The binder covers a beta-sheet face of a DUF1795 domain-containing protein from Nocardioides, along with a neighbouring helix and nearby loops. This surface mixes small and hydrophobic side chains with acidic residues and arginines.

Target sequence: MTTAALVGCGGAEGPSGSPRSSTPPSAQASADASPTAASRVVEVNGAQLRVPADWSVGGGGTQRATISVPEDESGTSYGTGVFNADITLASDTEELAMGRANVAGGDAKRLPDVEFGGQSFFHLRELHGGIDSLDTYGTVINGSEVTVAWGFNAELATREQIDGWINQVMPTFKFEG

The starting design is a 70-residue minibinder that meets the target through its second and third helices: NYEIIIDLLYYLRNNDDDDELIEFFIELIEALLEEASRYPGDPESEYQAIQLKYLKELFIKYYMRRRFRR

Computed backbone of the complex, before any changes:
């Protein structure tokens, strides 16, 4: 079964936040054309992400929003994303990526660029002794820098879970200006 | 200006303050960035903007670590 063999199928569903599905609930993972009743749009300065309804969204400013993965039964918080759109000083995505990697220093690893919503994003990952996992995605669009920085507790969540949570949100990216 | 913000970040780490205070400081940095943008081409203003974006990133990372470690 070709499609079912792709652990990252559908653009890399993580292990649990959204079930990997070649089952009846459609092989299609996410918010393609129409929003489902179980999700909502989060917008910062014309950049949009669609967030599952059971996730928490805070920070009501026009430039920044906080997106949090649902707590477990014990009230444990696994991770949070900070969705940010600012006027940029970088000329393009590559310059922004190099600047962010320089600020992060030796703790950062640049991973291959990823496309979300037709837009190329740089991807930086910082692993702090197996305790914290930070994944920063960023792009430059029309004089704006759009970033989503995801921080997770790597003692509590596996890489597969983390990737799964990120992949429920990032592929829904859309920039309307 | 950024030296003052570094001192505030150090203060926050030592005082275990709530998320609302950290968000206030991020908003303050954002306001300072907006002010620096009023002087395009001025080397001092551009230098300040670079430092302020660096500080904003540090505050955001600190904010995220506090939230997911609770």
């Amino acid at each position: 079964m070709t499609t079912a063999a792709l652990v990252g199928c559908g653009g890399a569903e993580g292990p649990s936040g959204s079930p990997r599905s070649s089952t009846p609930p459609s092989a299609q993972a996410s918010a393609d054309a129409s929003p489902t009743a179980a999700s909502r749009v989060v917008e910062v300065n014309g950049a949009q992400l669609r967030v599952p309804a059971d996730w928490s969204v805070g920070g009501g400013g026009t430039q920044r929003a906080t997106i949090s993965v649902p707590e477990d039964e014990s009230g444990t918080s696994y991770g949070t994303g900070v969705f940010n759109a600012d006027i940029t000083l970088a000329s393009d995505t590559e310059e922004l990526a190099m600047g962010r990697a320089n600020v992060a220093g030796g703790d950062a690893k640049r991973l291959p660029d990823v496309e979300f919503g037709g837009q190329s994003f740089f991807h930086l990952r910082e692993l702090h002794g197996g305790i914290d996992s930070l994944d920063t995605y960023g792009t430059v669009i029309n004089g704006s820098e759009v970033t989503v920085a995801w921080g997770f507790n790597a003692e509590l969540a596996t890489r597969e879970q983390i990737d799964g949570w990120i992949n429920q949100v990032m592929p829904t990216f859309k920039f309307e200006g | 200006n950024y030296e003052i913000i570094i001192d505030l970040l150090y203060y926050l780490r030592n005082n275990d303050d709530d998320d609302e205070l950290i968000e206030f400081f991020i908003e303050l940095i954002e306001a300072l960035l907006e002010e620096a943008s009023r002087y395009p081409g001025d080397p001092e203003s551009e230098y300040q903007a670079i430092q302020l974006k660096y500080l904003k990133e540090l505050f955001i990372k600190y904010y995220m670590r506090r939230r997911f470690r609770r």

All structures and binding effects here are computed predictions, and none has been measured.

## Trial 1: E30

E30->A, in the binder's helix 2, is predicted to weaken binding greatly. The glutamate lies against target Q63 and forms a salt bridge with target R64. Alanine cannot pair with that charge, a plausible cause, though the variant has no reliable placement to inspect. The starting design stays.

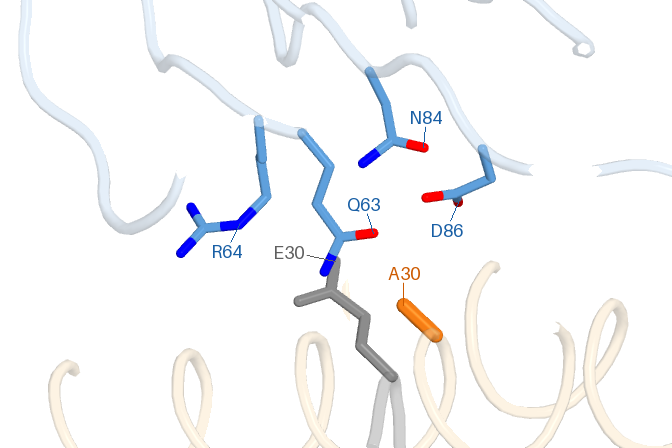
E30->A near target Q63 and R64, with the old side chain gray, the new one orange and target residues blue. Here and below, any dashes link polar atoms that lie close in one sampled model; the discussion ignores those that don't recur across predictions.

## Trial 2: E46 and F68

Together, E46->R and F68->I in helix 3 are predicted to strengthen binding greatly. Isoleucine keeps the ring's contacts with target D132, G151, F152 and N153, loses G79 and adds a backbone hydrogen bond to N153, perhaps because a smaller side chain lets the backbone approach. Position 46, previously without steady contact, grazes target L89. Neither mutation can be credited alone, and both carry forward.

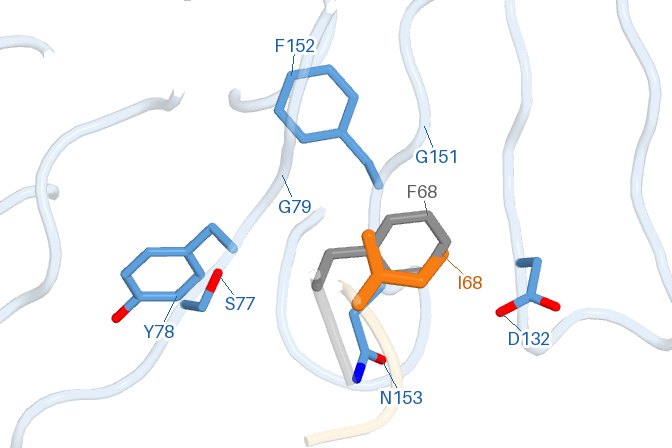
F68->I beside target D132, G151, F152 and N153.

## Trial 3: K56 and M64

K56->N with M64->L is predicted to weaken binding sharply, and the pair is dropped. Lysine hydrogen-bonds to target Q63 and N84 and pairs with D86, whereas the shorter, neutral asparagine only brushes N84. Leucine keeps methionine's contacts with target V82 and A149, trading L134 for T80. The lost polar contacts look the likelier cause.

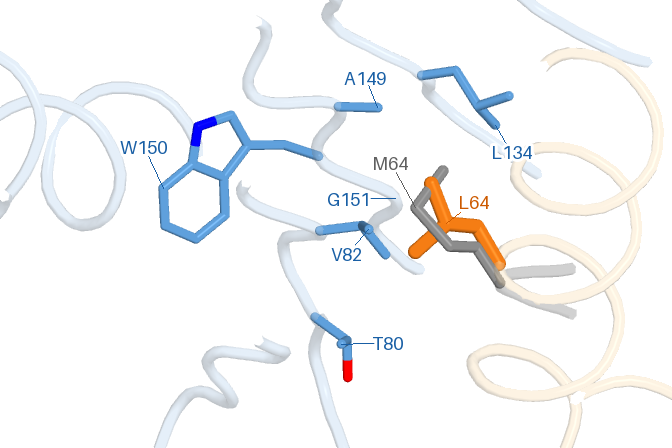
M64->L among target T80, V82, L134 and A149.

## Trial 4: L28

L28->T is expected to weaken binding severely and is not kept. This helix 2 leucine has no steady target contact, and the variant cannot be placed confidently, so contacts offer no explanation. A polar, beta-branched threonine may unsettle the binder's own fold.

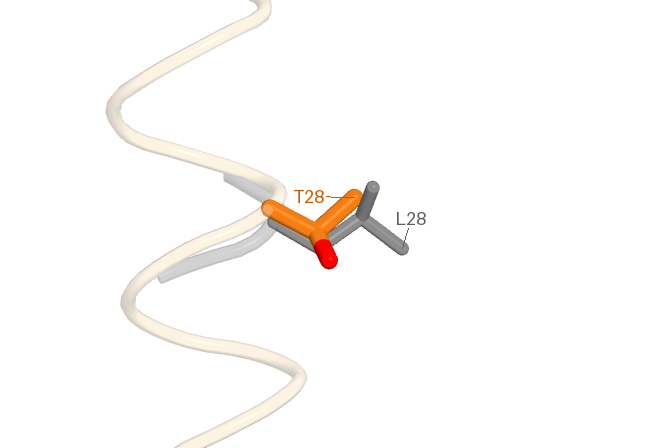
L28->T laid onto the earlier design's pose, with no target residue close enough to draw.

## Trial 5: Y63

Y63->W is predicted to strengthen binding and joins the best design so far. Tyrosine rests on target T66, while tryptophan also reaches V82, so the larger ring probably helps by covering more of the sheet. Elsewhere, binder E30 gains a backbone hydrogen bond to target Q63.

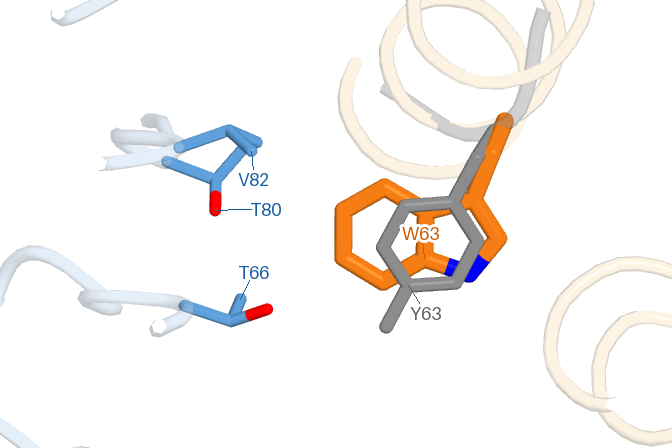
Y63->W beside target T66, T80 and V82.

## Trial 6: E30 and M64

Combining E30->Q and M64->S is predicted to weaken binding greatly, so neither is retained. No dependable complex emerges. Glutamine lacks the charge that pairs with target R64, and serine is probably too small and polar to replace methionine against target T80, V82, A149 and W150. Either loss could be responsible.

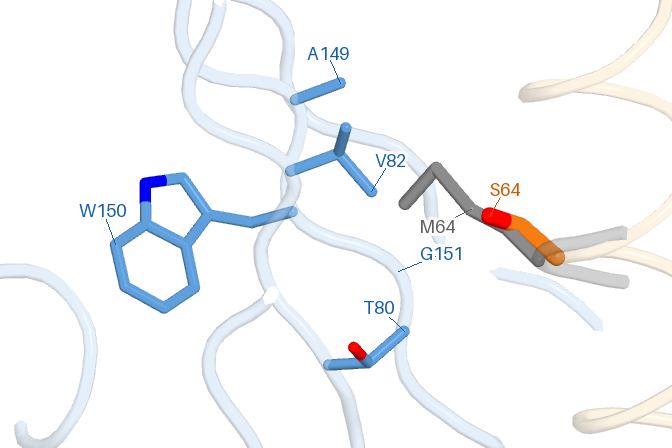
M64->S laid onto the earlier design's pose, near target T80, V82, A149 and W150.

## Trial 7: K56 and E57

K56->G plus E57->K is also predicted to weaken binding greatly, with the binder's placement uncertain. Glycine removes the side chain that reaches target Q63, N84 and D86, and may loosen helix 3. Lysine at 57 would face a like charge where glutamate pairs with target R100. Both are discarded.

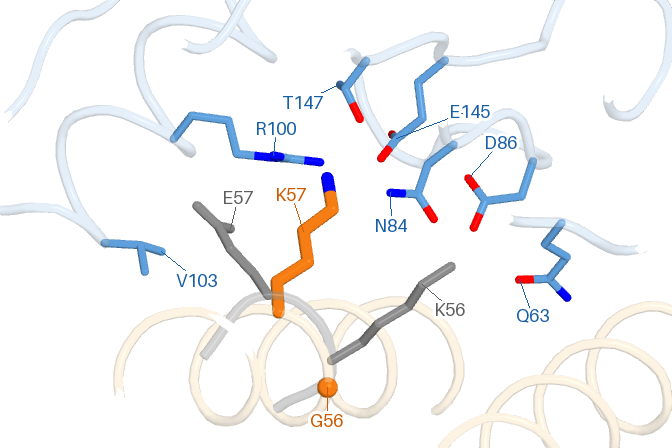
K56->G and E57->K laid onto the earlier design's pose, near target Q63, N84, D86 and R100.

## Trial 8: E57 and I60

With E57->A and I60->Q, binding is predicted to weaken sharply, and the best design so far stands. Alanine still touches target V103 but loses the R100 salt bridge. Isoleucine sits against target R64 and V82, which glutamine merely skims. Lost charge pairing and poorer hydrophobic packing may both contribute.

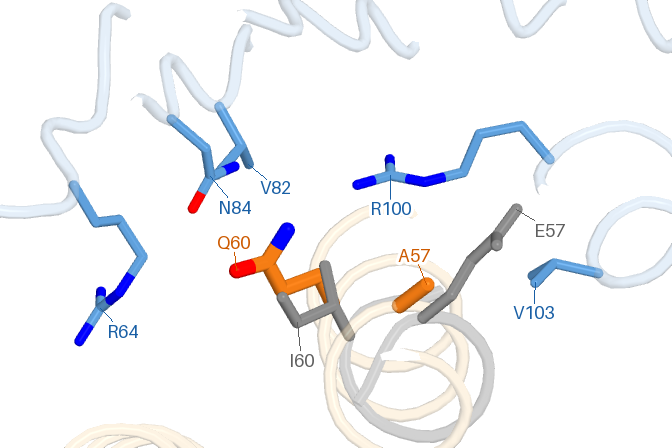
E57->A and I60->Q with target R64, V82, R100 and V103.

## Trial 9: S45 and M64

S45->A and M64->L are predicted to strengthen binding, and both are adopted. Position 45 has no steady target contact either way, though alanine may stabilize helix 3. Leucine holds target T80, V82 and A149 but leaves W150. Binder W63 gains target T80, while binder K56 loses its salt bridge to target D86. Leucine thus appears acceptable, which points toward K56->N in trial 3.

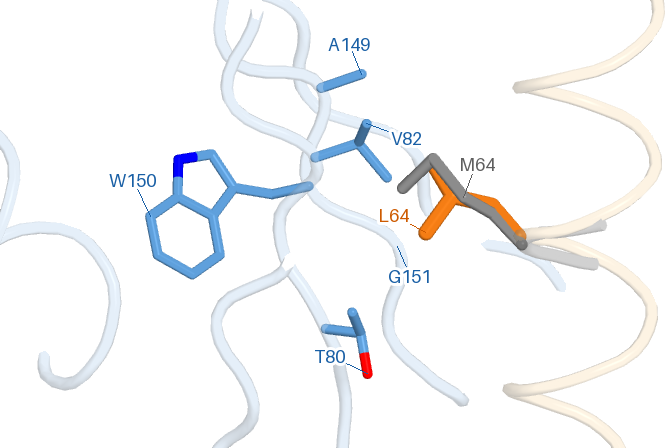
M64->L near target T80, V82, A149 and W150.

## Trial 10: S37 and A49

S37->A with A49->I leaves predicted binding about the same, and neither is kept. The original residues only graze target I87 and L89, respectively. Both replacements settle against I87, and isoleucine also covers L89. Binder K53 meanwhile loses packing with target L89 and E145, possibly cancelling the gain.

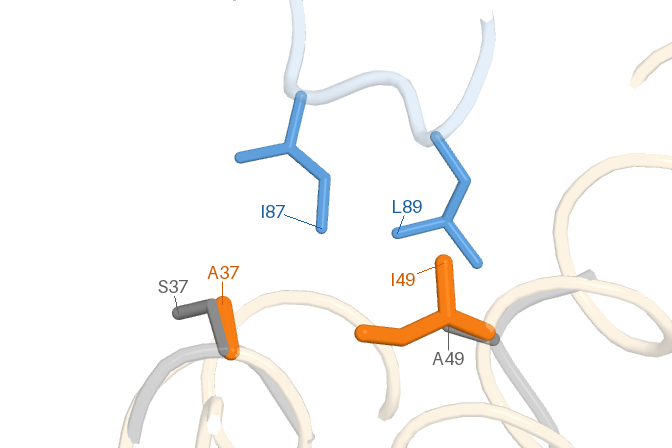
S37->A and A49->I beside target I87 and L89.

## Trial 11: Y54 and K56

After Y54->F and K56->N, predicted binding is essentially unchanged, so the pair is set aside. Phenylalanine meets target V103 as tyrosine does, suggesting the hydroxyl is dispensable. Asparagine gives up the hydrogen bonds to target Q63 and N84. The contrast with trial 3 may arise because K56 already lacks its salt bridge here.

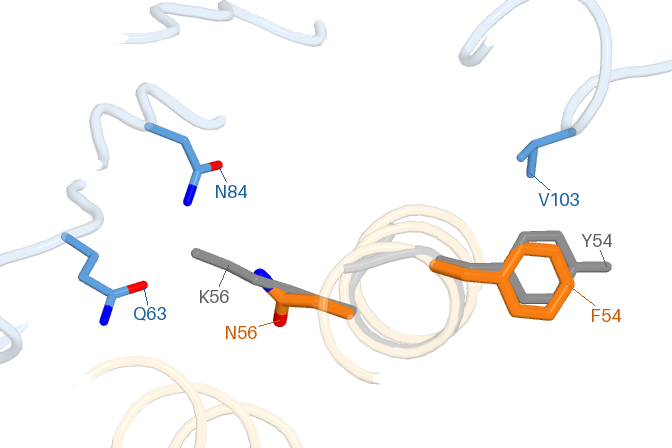
Y54->F and K56->N with target Q63, N84 and V103.

## Trial 12: E23 and K61

E23->P and K61->E are predicted to weaken binding greatly and are dropped. The binder sits differently: position 61 leaves target E126 and L134, pairing instead with R100 and touching V82 and A149. Repulsion from E126 could drive this shift. Proline loses a faint contact with target R64 and may also distort helix 2.

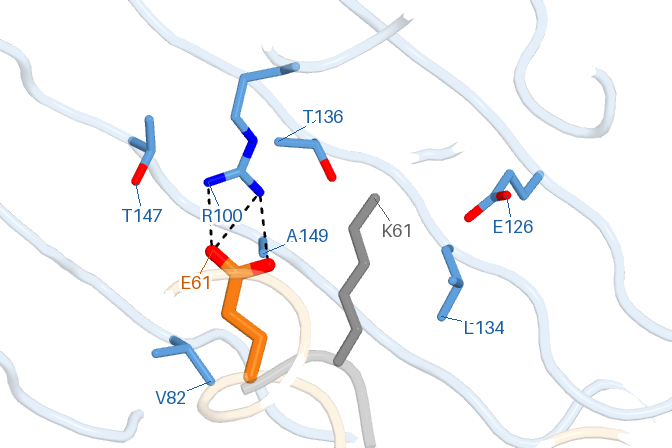
K61->E with target V82, R100, E126, L134 and A149.

## Trial 13: R46 and Y54

R46->W alongside Y54->G is predicted to weaken binding, and neither carries forward. Tryptophan lies against target L89 but gives up arginine's hydrogen bond to that residue's backbone. Glycine loses the ring's contact with target V103 and generally destabilizes helices. Either change could account for the result.

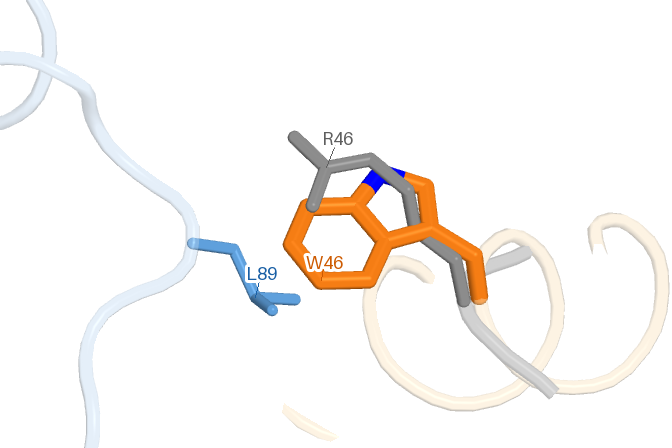
R46->W beside target L89.

## Trial 14: I26 and L64

Binding is predicted to weaken with I26->T and L64->I, so both are left out. Position 26 still touches target R64, and position 64 still meets target T80, V82 and A149, so these contacts explain little. Threonine's smaller nonpolar surface or isoleucine's different branching may fit less well.

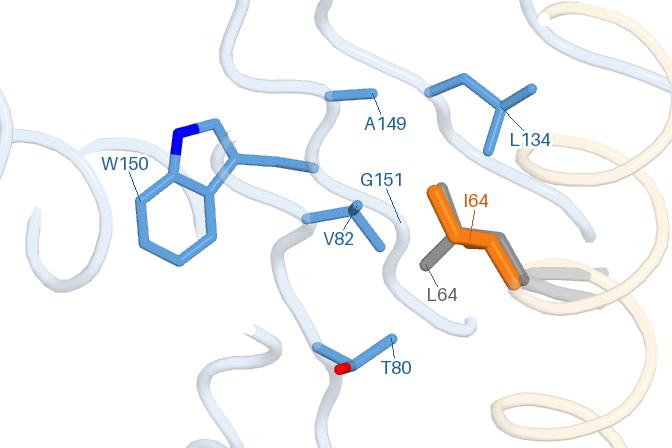
L64->I among target T80, V82 and A149.

## Trial 15: E27 and Y62

E27->D with Y62->K is predicted to strengthen binding, and both enter the best design so far. Glutamate at this stage only brushes target G60 and R64, whereas the shorter aspartate forms a salt bridge with R64. That may explain the gain, although position 62, without steady target contact before or after, could contribute indirectly. Binder K56 also regains its pairing with target D86.

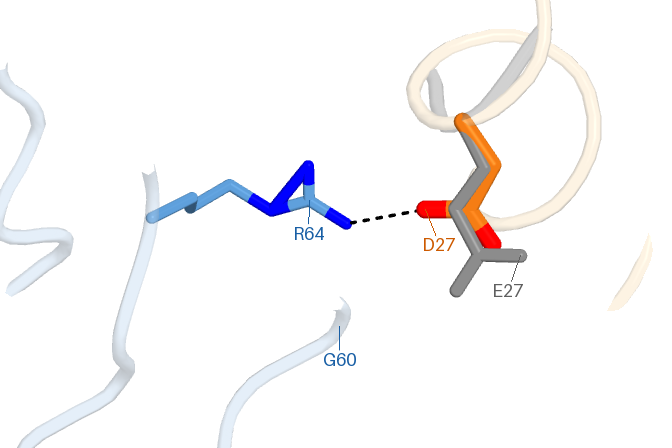
E27->D near target G60 and R64.

## Trial 16: A49 and E57

A49->I and E57->A make little difference to predicted binding and are not adopted. Isoleucine makes fuller contact with target L89, while alanine still touches target R100 and V103 without the salt bridge. That bridge seems dispensable or compensated here, which casts suspicion on I60->Q in trial 8.

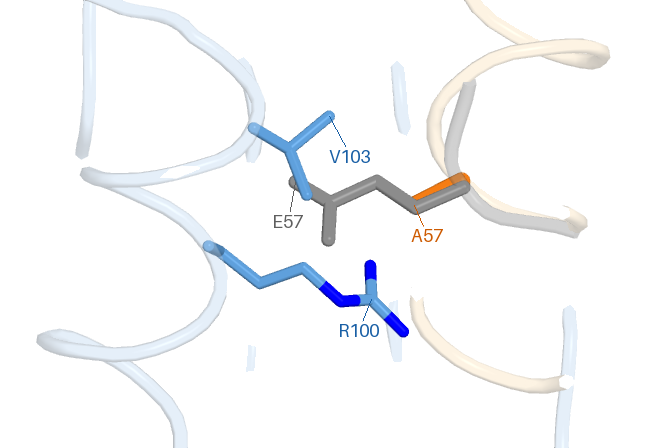
E57->A beside target R100 and V103.

## Trial 17: A49 and I60

Predicted binding holds roughly level with A49->I and I60->T, and neither is retained. I49 again meets target L89 as binder K53 loses it. Threonine preserves the contact with target V82, perhaps because, unlike glutamine, it shares isoleucine's branched shape.

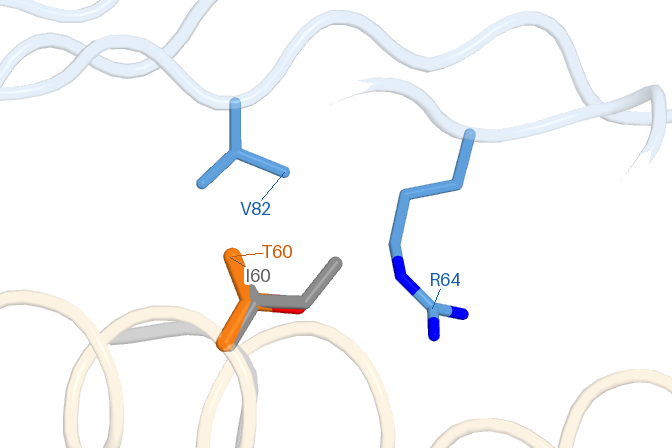
I60->T near target R64 and V82.

## What the target wants

The overall best design comes from trial 15: NYEIIIDLLYYLRNNDDDDELIEFFIDLIEALLEEASRYPGDPEARYQAIQLKYLKELFIKKWLRRRIRR

It carries E27->D, S45->A, E46->R, Y62->K, Y63->W, M64->L and F68->I. Its interface is confidently modelled, and it is predicted to bind far more strongly than the start.

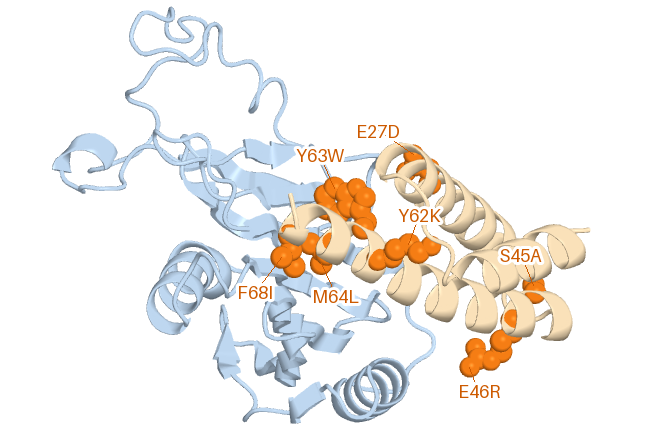
The final complex, with the target pale blue, the binder pale orange and side chains that differ from the start as orange spheres.

The predictions favor a hydrophobic face on helix 3 against the target's sheet. That means tryptophan at 63 over target T66, T80 and V82, a compact branched residue at 60 on V82, leucine at 64 by V82 and A149, and isoleucine at 68 near G151 to N153. Of these, only the benefit of W63 is isolated. An aromatic ring at 54 suits target V103.

Around this face, they favor complementary charges: binder D27 and E30 toward target R64, and binder K61 toward target E126. Binder K53 pairs with target D86 and E145, and binder R65 and R69 with target D132, though these positions are untested. Binder K56 and E57 appear replaceable in some backgrounds, and added bulk at 49 brings no clear gain.

The predictions argue most directly against alanine at 30 and threonine at 28. With less certainty, since the evidence comes from paired mutations, they also disfavor charge reversal at 57 or 61, glutamine at 60, serine at 64, and glycine or proline within the binding helices.